An arginine near the C-terminus of the target, a KTSC domain-containing protein from Actinomycetes, stands out at this site because both chains of the starting antibody Fv meet it. All structures and outcomes described here are computed predictions, and none comes from an experiment.

Target: MEMIPMRHSKALEEMGYDLEDRTLRVRFRSGGLYDYLDVAPEIVEGLLGSAHPWTEWGRRVLEHDVRRLG

Starting Fv: VH: EVQLVQSGAEVKKPGASVKVSCKASGYTFTDYYMHWVRQAPGQGLEWIGYIRAKFDEITYRRKFQGRVTMTADTSTSTVYMELSSLRSEDTAVYYCARSPPGYSKLALFDYWGQGTLVTVSS VL: DVQVTQSPSSLSASVGDRVTITCRSSQSLDDGGGFDLLSWYLHKPGKAPQLLIYEVSNRASGVPDRFSGSGSGTDFTLTISSLQPEDFATYYCQQGYEFEITFGQGTKVEIK

Backbone model:
């Protein structure tokens, strides 16, 4: 999964998305790496297009089941 | 209702290991983190780590890395914490506590076990 | 590591008093999404800790209205509006920022 730097996010360091598996991978600047499961691509598009990704989309991402990677 | 029931008190000598159990009931065991927190006499609360049986998620506080092992048995809905190379400063009441999974819920320990006193004495 | 420090370490108060306990973190707990990851617990001798407040100001189920939380960033407050005899206990704040869970050192509230 290719990870994209989230330069404009206070909370997010980088993120990646696997469309086939609908899995959103997020590395928080606080140090956690997480996979959010069954995330619609519209949410990912919102994160990528926002000047404040976590502020605007974070609560919707957090509604999904999650796996911690590290 | 949600219950977390822990194993009984233990007395150990320095250098030994202890294994404390926490049996969960009243909820879907695999959907929640199980944390361990201890309190030494006259001290505050100290977080040790967590385990979630779903996805085999395990995290230990760095201070305990190498001395603590957490395991889960989904067939009995039971979590175990083993602490090795015991010292007198490991004397404490050890609690299990659950939290919902995920980044935003790490500070939400809504149910706690009754506590297990572990005494390490020469 | 994010450290949280409580003030005062102990206090004595009478039934009916307003009690205020503060928790200060070494860095902001705001994750940029409006989630200040701070909780408050009550701990009585011989009992397990009990969750009072989560996400700064949300009262846990069954917690009386006299308990309230407020604050943001680095400064947080637990308030007991009218202290009751059952409220003598040690109170702990807890943060979960950076996935390194830490508790404050505790505030012991004693009834005069």
């Amino acid at each position: 999964m290719e990870m994209i730097p989230m330069r404009h996010s206070k909370a997010l360091e980088e993120m990646g998305y696997d469309l086939e598996d609908r899995t959103l991978r997020v590395r928080f600047r606080s140090g956690g790496l997480y996979d959010y499961l069954d995330v619609a691509p519209e949410i990912v598009e919102g994160l990528l297009g926002s000047a404040h990704p976590w502020t605007e989309w974070g609560r919707r991402v957090l509604e999904h089941d999650v796996r911690r990677l590290g | 209702e949600v219950q977390l029931v822990q194993s009984g008190a233990e007395v150990k000598k320095p250098g030994a290991s202890v294994k404390v159990s926490c049996k969960a009931s009243g909820y879907t065991f695999t959907d929640y983190y199980m944390h361990w927190v201890r309190q030494a006499p006259g001290q505050g609360l100290e977080w040790i780590g967590y385990i979630r049986a779903k996805f085999d998620e395990i995290t230990y506080r760095r201070k305990f890395q190498g001395r603590v092992t957490m395991t889960a048995d989904t067939s009995t809905s039971t979590v175990y914490m083993e602490l090795s190379s015991l010292r007198s400063e490991d004397t404490a009441v050890y609690y299990c506590a659950r939290s919902p999974p995920g980044y935003s819920k790490l500070a939400l320990f809504d149910y706690w076990g009754q506590g297990t006193l572990v005494t390490v004495s020469s | 590591d994010v450290q949280v420090t409580q003030s005062p370490s102990s206090l004595s108060a009478s039934v009916g008093d307003r009690v205020t306990i503060t928790c200060r973190s070494s860095q902001s707990l705001d994750d940029g999404g409006g989630f200040d990851l701070l909780s408050w617990y009550l701990h009585k001798p011989g009992k397990a800790p009990q969750l009072l407040i989560y996400e700064v100001s949300n009262r846990a189920s069954g917690v009386p209205d006299r308990f309230s939380g407020s604050g943001s960033g680095t400064d947080f407050t637990l308030t007991i509006s009218s202290l009751q005899p059952e409220d003598f206990a040690t109170y702990y704040c807890q943060q979960g920022y950076e996935f390194e869970i830490t508790f404050g050192q505790g505030t012991k509230v004693e009834i005069k």

Numbering is sequential along each chain and follows no antibody scheme. The arginine is target Arg68, a strand residue touched by VH Glu57, VH Thr59 and VL Phe99. Nearby, VH Arg52 and VH Lys54 form salt bridges with target Asp65, while CDR-L1 lies against a helical stretch of the target. Each step edits the template, the best design so far, and is judged against it.

## Step 1: VH position 101

VH Pro101Ala is predicted to be tolerated, and the template stays as it is. This CDR-H3 proline has no lasting contact with the target, and alanine only grazes target Val66. The loop does not appear to depend on the rigidity of the proline ring.

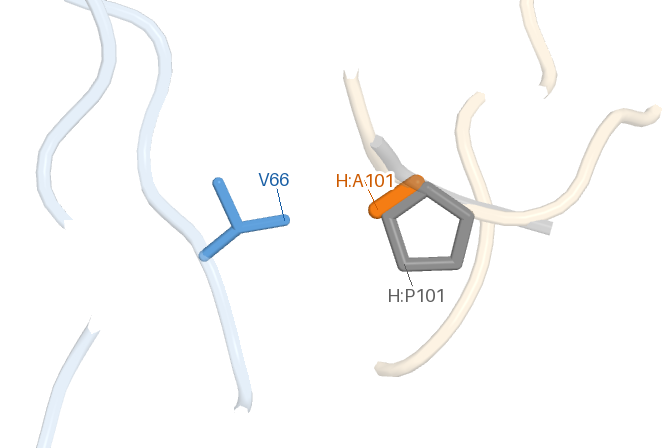
VH Pro101Ala beside target Val66, with the old side chain in gray, the new one in orange and the target's residues in blue. Each close-up shows one of several predicted models, with close polar atoms joined by dashes; the discussion ignores those that don't recur across predictions.

## Step 2: VL position 100

With VL Glu100Thr, predicted affinity increases sharply, and the variant becomes the template. Neither residue at this CDR-L3 position steadily touches the target, although a backbone hydrogen bond appears between VL Gly33 and target Arg59. Removing the charge may let neighboring loops settle differently, but direct contacts do not explain so large a gain.

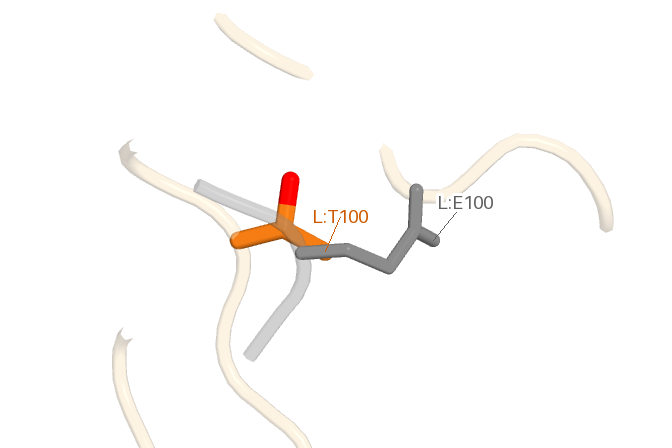
VL Glu100Thr, with the old binder laid onto the new pose and no target residue near enough to draw.

## Step 3: VH position 104

VH Ser104Leu is predicted to be advantageous and is carried forward. The CDR-H3 serine makes a backbone hydrogen bond with target Leu62 and rests against Glu63. Leucine instead lies across Arg59, Leu62 and Glu63 of the target helix. The serine's bond is lost, as are backbone bonds from VH Tyr103 to target Leu62 and from VL Gly33 to target Arg59. Burying more nonpolar surface probably outweighs these losses.

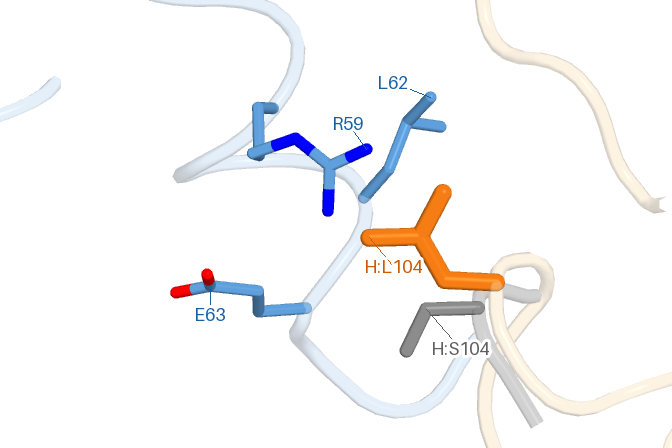
VH Ser104Leu with target Arg59, Leu62 and Glu63.

## Step 4: VH position 55

The VH Phe55Leu variant is expected to be a weaker binder and is set aside. In CDR-H2, phenylalanine covers target strand residues Leu37 and Arg67, whereas leucine reaches only Arg67. VH Arg52 also loses its hydrogen bond to target Val66, and VH Leu104 leaves target Glu63. A new salt bridge from VH Glu57 to target Arg68 evidently fails to compensate, suggesting that this patch suits a broad ring.

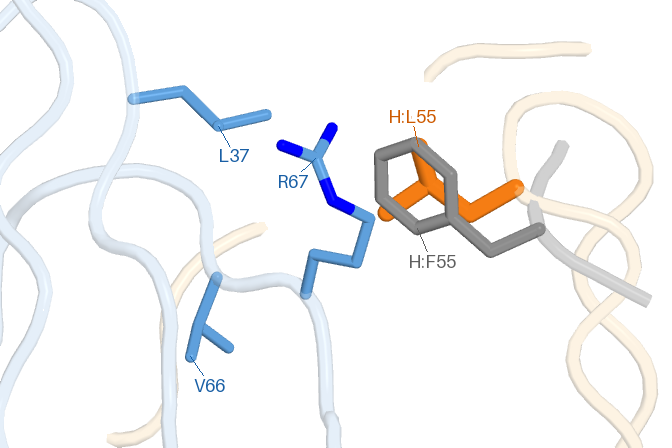
VH Phe55Leu with target Leu37, Val66 and Arg67.

## Step 5: VH position 102

VH Gly102Ala is predicted to be severely damaging, so glycine stays. It skims target Leu62, His64 and Asp65, while alanine presses on target Glu63. There may be no room for a methyl group here, or CDR-H3 may need a backbone conformation that only glycine adopts easily.

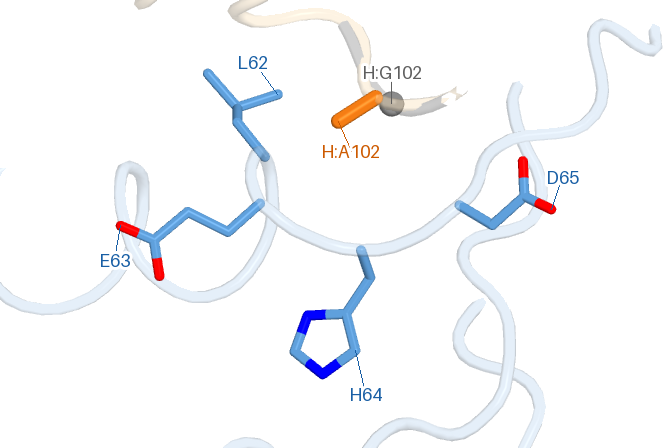
VH Gly102Ala with target Leu62, Glu63, His64 and Asp65.

## Step 6: VH position 52

VH Arg52Tyr is predicted to be helpful and enters the template. Arginine forms a salt bridge with target Asp65 and a hydrogen bond to the Val66 backbone. Tyrosine gives these up to lie against Asp65 and hydrogen-bond to it.

Elsewhere, VH Phe55 reaches target Val66, VH Glu57 forms a salt bridge with target Arg68, and VH Tyr103 regains its backbone bond with target Leu62. The stiffer ring may seat the whole interface better, while VH Lys54 still supplies a countercharge for the aspartate.

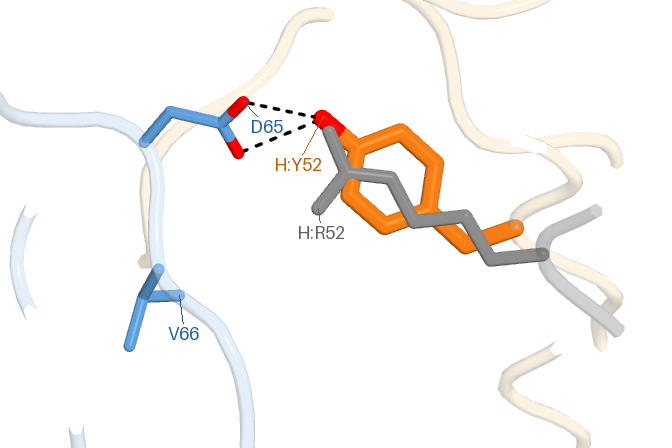
VH Arg52Tyr with target Asp65 and Val66.

## Step 7: VH position 102

Predicted affinity decreases steeply with VH Gly102Leu, and the edit is dropped. Glycine lightly brushes the target from Leu62 to Asp65, but the leucine variant cannot be placed reliably, so its contacts are unknown. Together with alanine, it suggests that this spot accommodates side chains poorly.

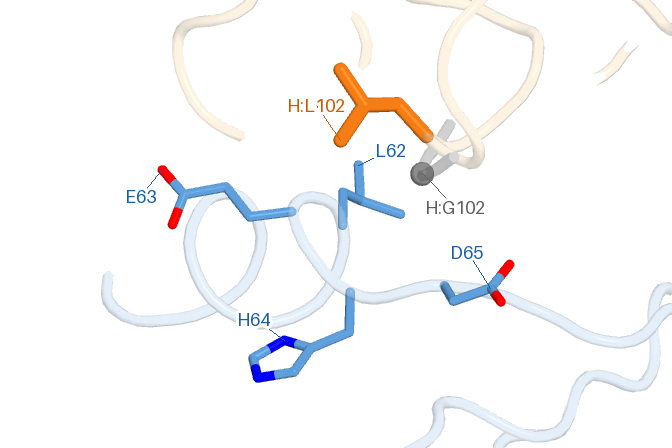
VH Gly102Leu laid onto the template's pose, with target Leu62, Glu63, His64 and Asp65.

## Step 8: VH position 103

VH Tyr103Gln is predicted to be harmful, and the template keeps tyrosine. Both residues rest on target Leu62 and share a backbone hydrogen bond with it, and glutamine adds a bond to target Tyr36. The contacts alone do not explain the loss. An aromatic ring may cover the leucine or support CDR-H3 better than a flexible polar chain.

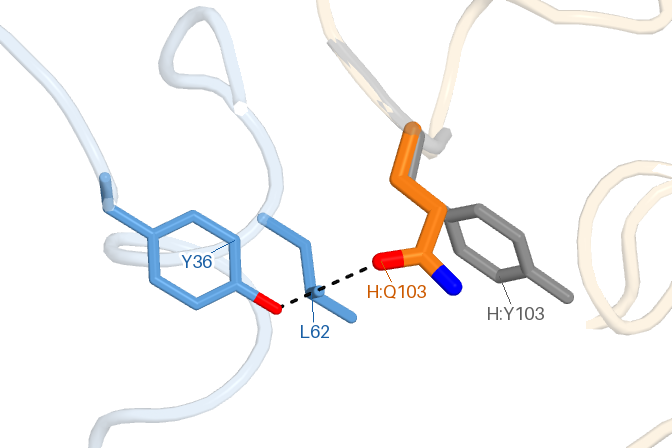
VH Tyr103Gln with target Tyr36 and Leu62.

## Step 9: VH position 52

With VH Tyr52Thr, the Fv is expected to be a much weaker binder, and tyrosine remains. No dependable bound structure emerges to compare with tyrosine's packing and hydrogen bond at target Asp65. Threonine also carries a hydroxyl, but is probably too short to deliver it to the aspartate.

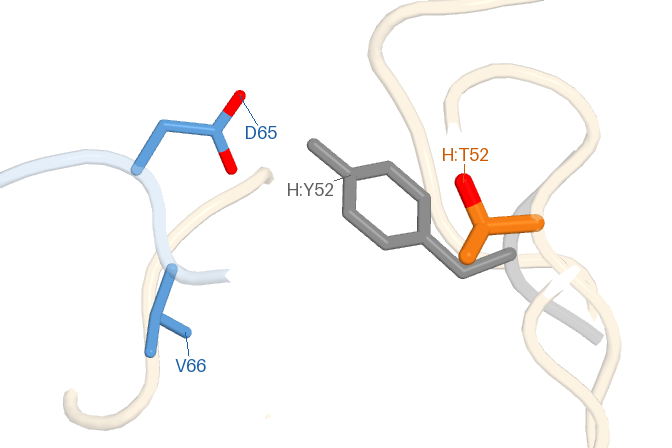
VH Tyr52Thr with target Asp65 and Val66.

## Step 10: VL position 35

VL Phe35Tyr is predicted to be harmless, though it is not adopted. The CDR-L1 phenylalanine lies against target Trp54, Gly58, Arg59 and Leu62, and tyrosine retains only Leu62. Why the narrower footprint costs so little is unclear, but a ring against that leucine may be what matters most.

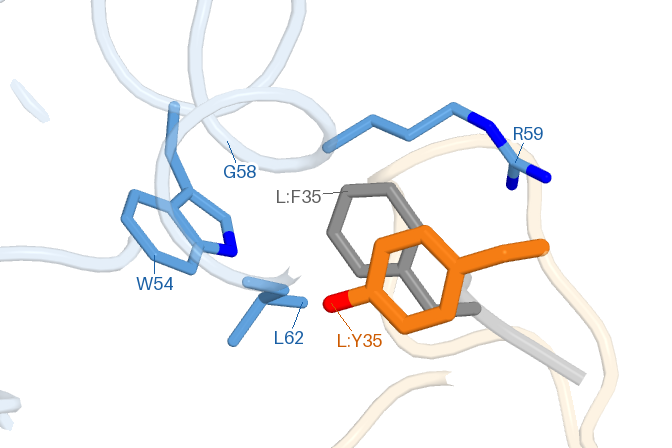
VL Phe35Tyr with target Trp54, Gly58, Arg59 and Leu62.

## Step 11: VH position 103

With VH Tyr103Arg, predicted affinity decreases, leaving the template unchanged. Arginine preserves both the backbone bond and the packing with target Leu62, but VL Phe35 slips away from target Gly58. Since glutamine also falls short with the backbone bond intact, the tyrosine side chain itself probably contributes.

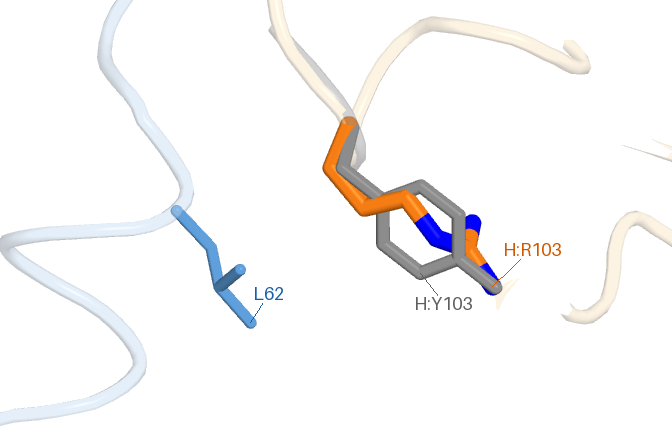
VH Tyr103Arg with target Leu62.

## Step 12: VL position 33

VL Gly33Asp leaves predicted affinity about level and is not carried forward. Glycine just brushes target Trp54, whereas aspartate leans on it and hydrogen-bonds to target Thr55. The cost of stripping water from a carboxylate may cancel what these CDR-L1 contacts add.

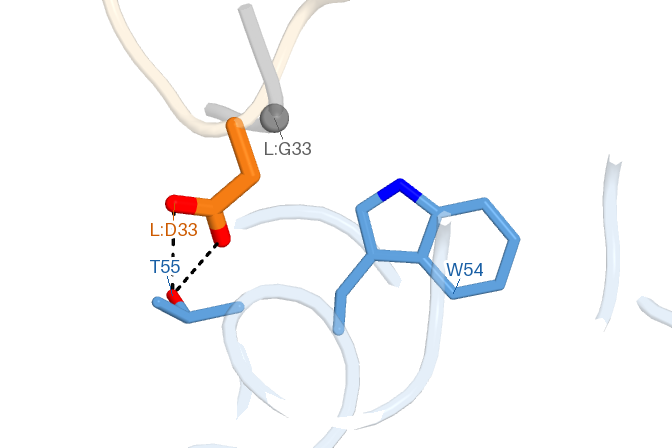
VL Gly33Asp with target Trp54 and Thr55.

## Step 13: VH position 104

VH Leu104Ser, a return to the starting residue, is predicted to be damaging, so leucine stays. Serine hydrogen-bonds to the backbone of target Leu62 and still touches Glu63, but lacks leucine's packing on target Arg59 and Leu62. VL Phe35 also loses target Gly58. As in step 3, nonpolar coverage of the helix seems worth more here than hydrogen bonding.

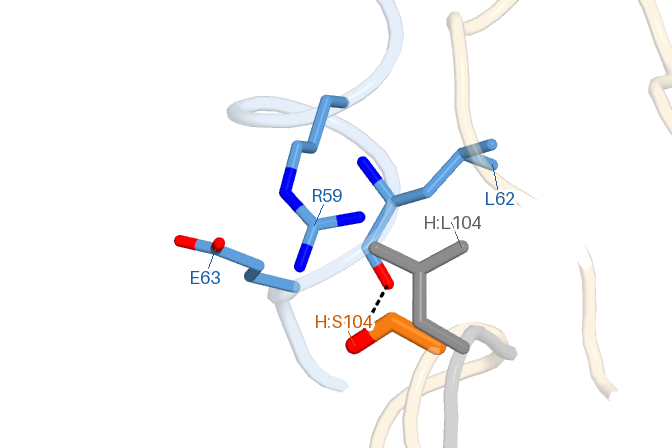
VH Leu104Ser with target Arg59, Leu62 and Glu63.

## Step 14: VH position 52

VH Tyr52Gly is predicted to be very harmful and is discarded. It removes the ring and hydroxyl that engage target Asp65, and the variant's position on the target is uncertain. Glycine and threonine both fare poorly while arginine supports a bound model, which points to a need for length and bulk.

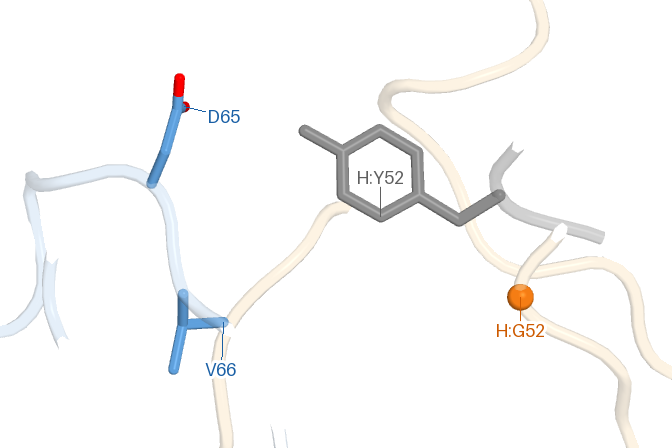
VH Tyr52Gly with target Asp65 and Val66.

## Step 15: VH position 59

The VH Thr59Gln variant is expected to bind about as well as the template, which keeps threonine. Either residue hydrogen-bonds to target Arg68. Both offer an oxygen to accept the bond, and this CDR-H2 position apparently accommodates their different lengths.

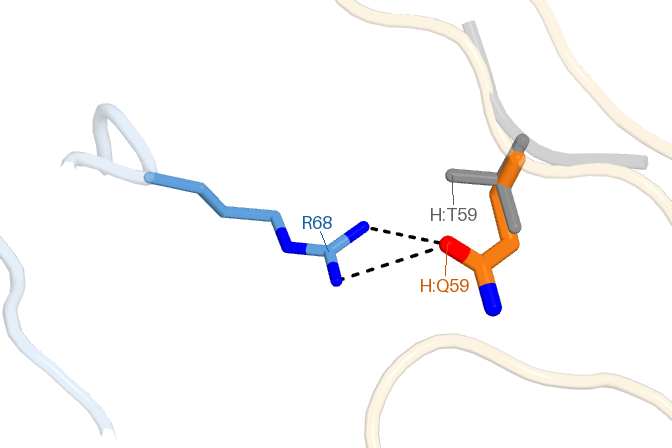
VH Thr59Gln with target Arg68.

## Step 16: VH position 50

VH Tyr50Arg brings a large decrease in predicted affinity and is not kept. Tyrosine hydrogen-bonds to target Arg68, while the new arginine finds no stable partner on the target. VH Glu57 trades its salt bridge and packing with Arg68 for a bond to that residue's backbone, and VH Phe55 loses target Val66. The added positive charge plausibly repels the target arginine and disturbs the CDR-H2 contacts around it.

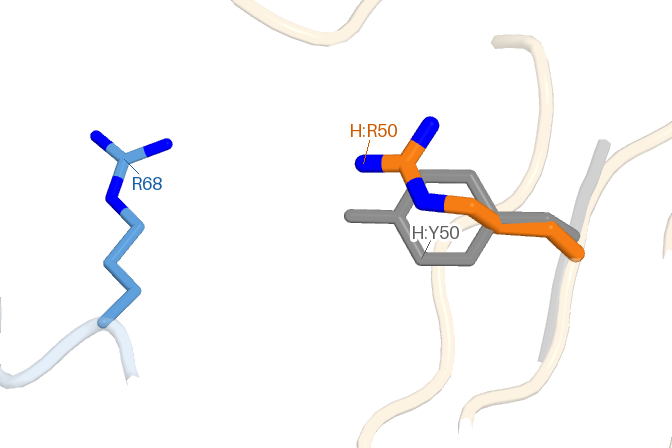
VH Tyr50Arg with target Arg68.

## The resulting design

The best design is VH Arg52Tyr + VH Ser104Leu + VL Glu100Thr. It is expected to be a much stronger binder than the starting Fv, and its interface is modelled with confidence.

Final Fv: VH: EVQLVQSGAEVKKPGASVKVSCKASGYTFTDYYMHWVRQAPGQGLEWIGYIYAKFDEITYRRKFQGRVTMTADTSTSTVYMELSSLRSEDTAVYYCARSPPGYLKLALFDYWGQGTLVTVSS VL: DVQVTQSPSSLSASVGDRVTITCRSSQSLDDGGGFDLLSWYLHKPGKAPQLLIYEVSNRASGVPDRFSGSGSGTDFTLTISSLQPEDFATYYCQQGYEFTITFGQGTKVEIK

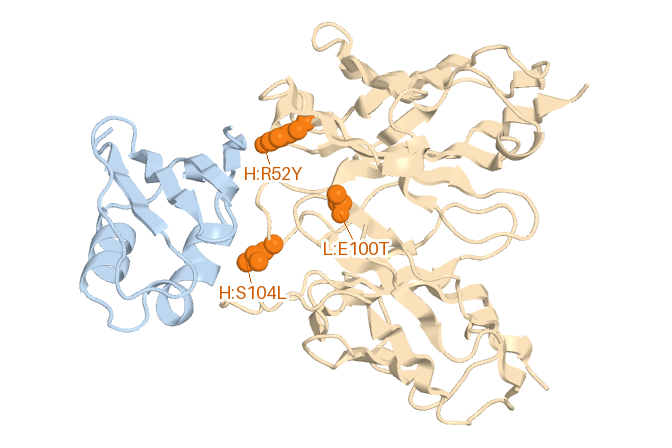
The whole final complex, with the target in pale blue, the binder in pale orange and the side chains that differ from the start as orange spheres.

Around target Arg68, the predictions favor hydrogen-bond acceptors and a negative charge, supplied by VH Tyr50, VH Glu57 and threonine or glutamine at VH 59, with VL Phe99 packed alongside. At target Asp65 they favor tyrosine at VH 52, next to the salt bridge from VH Lys54. Over target Leu37 and Arg67, phenylalanine at VH 55 is preferred to leucine.

On the helix around target Leu62, the predictions favor nonpolar coverage from VH Leu104, VH Tyr103 and phenylalanine or tyrosine at VL 35. Away from direct contact, they strongly prefer threonine to glutamate at VL 100, and they allow some latitude at VH 101 and VL 33. They argue against flexible polar residues at VH 103 and serine at VH 104, and most firmly against a side chain at VH 102, a small residue at VH 52 and a positively charged arginine at VH 50.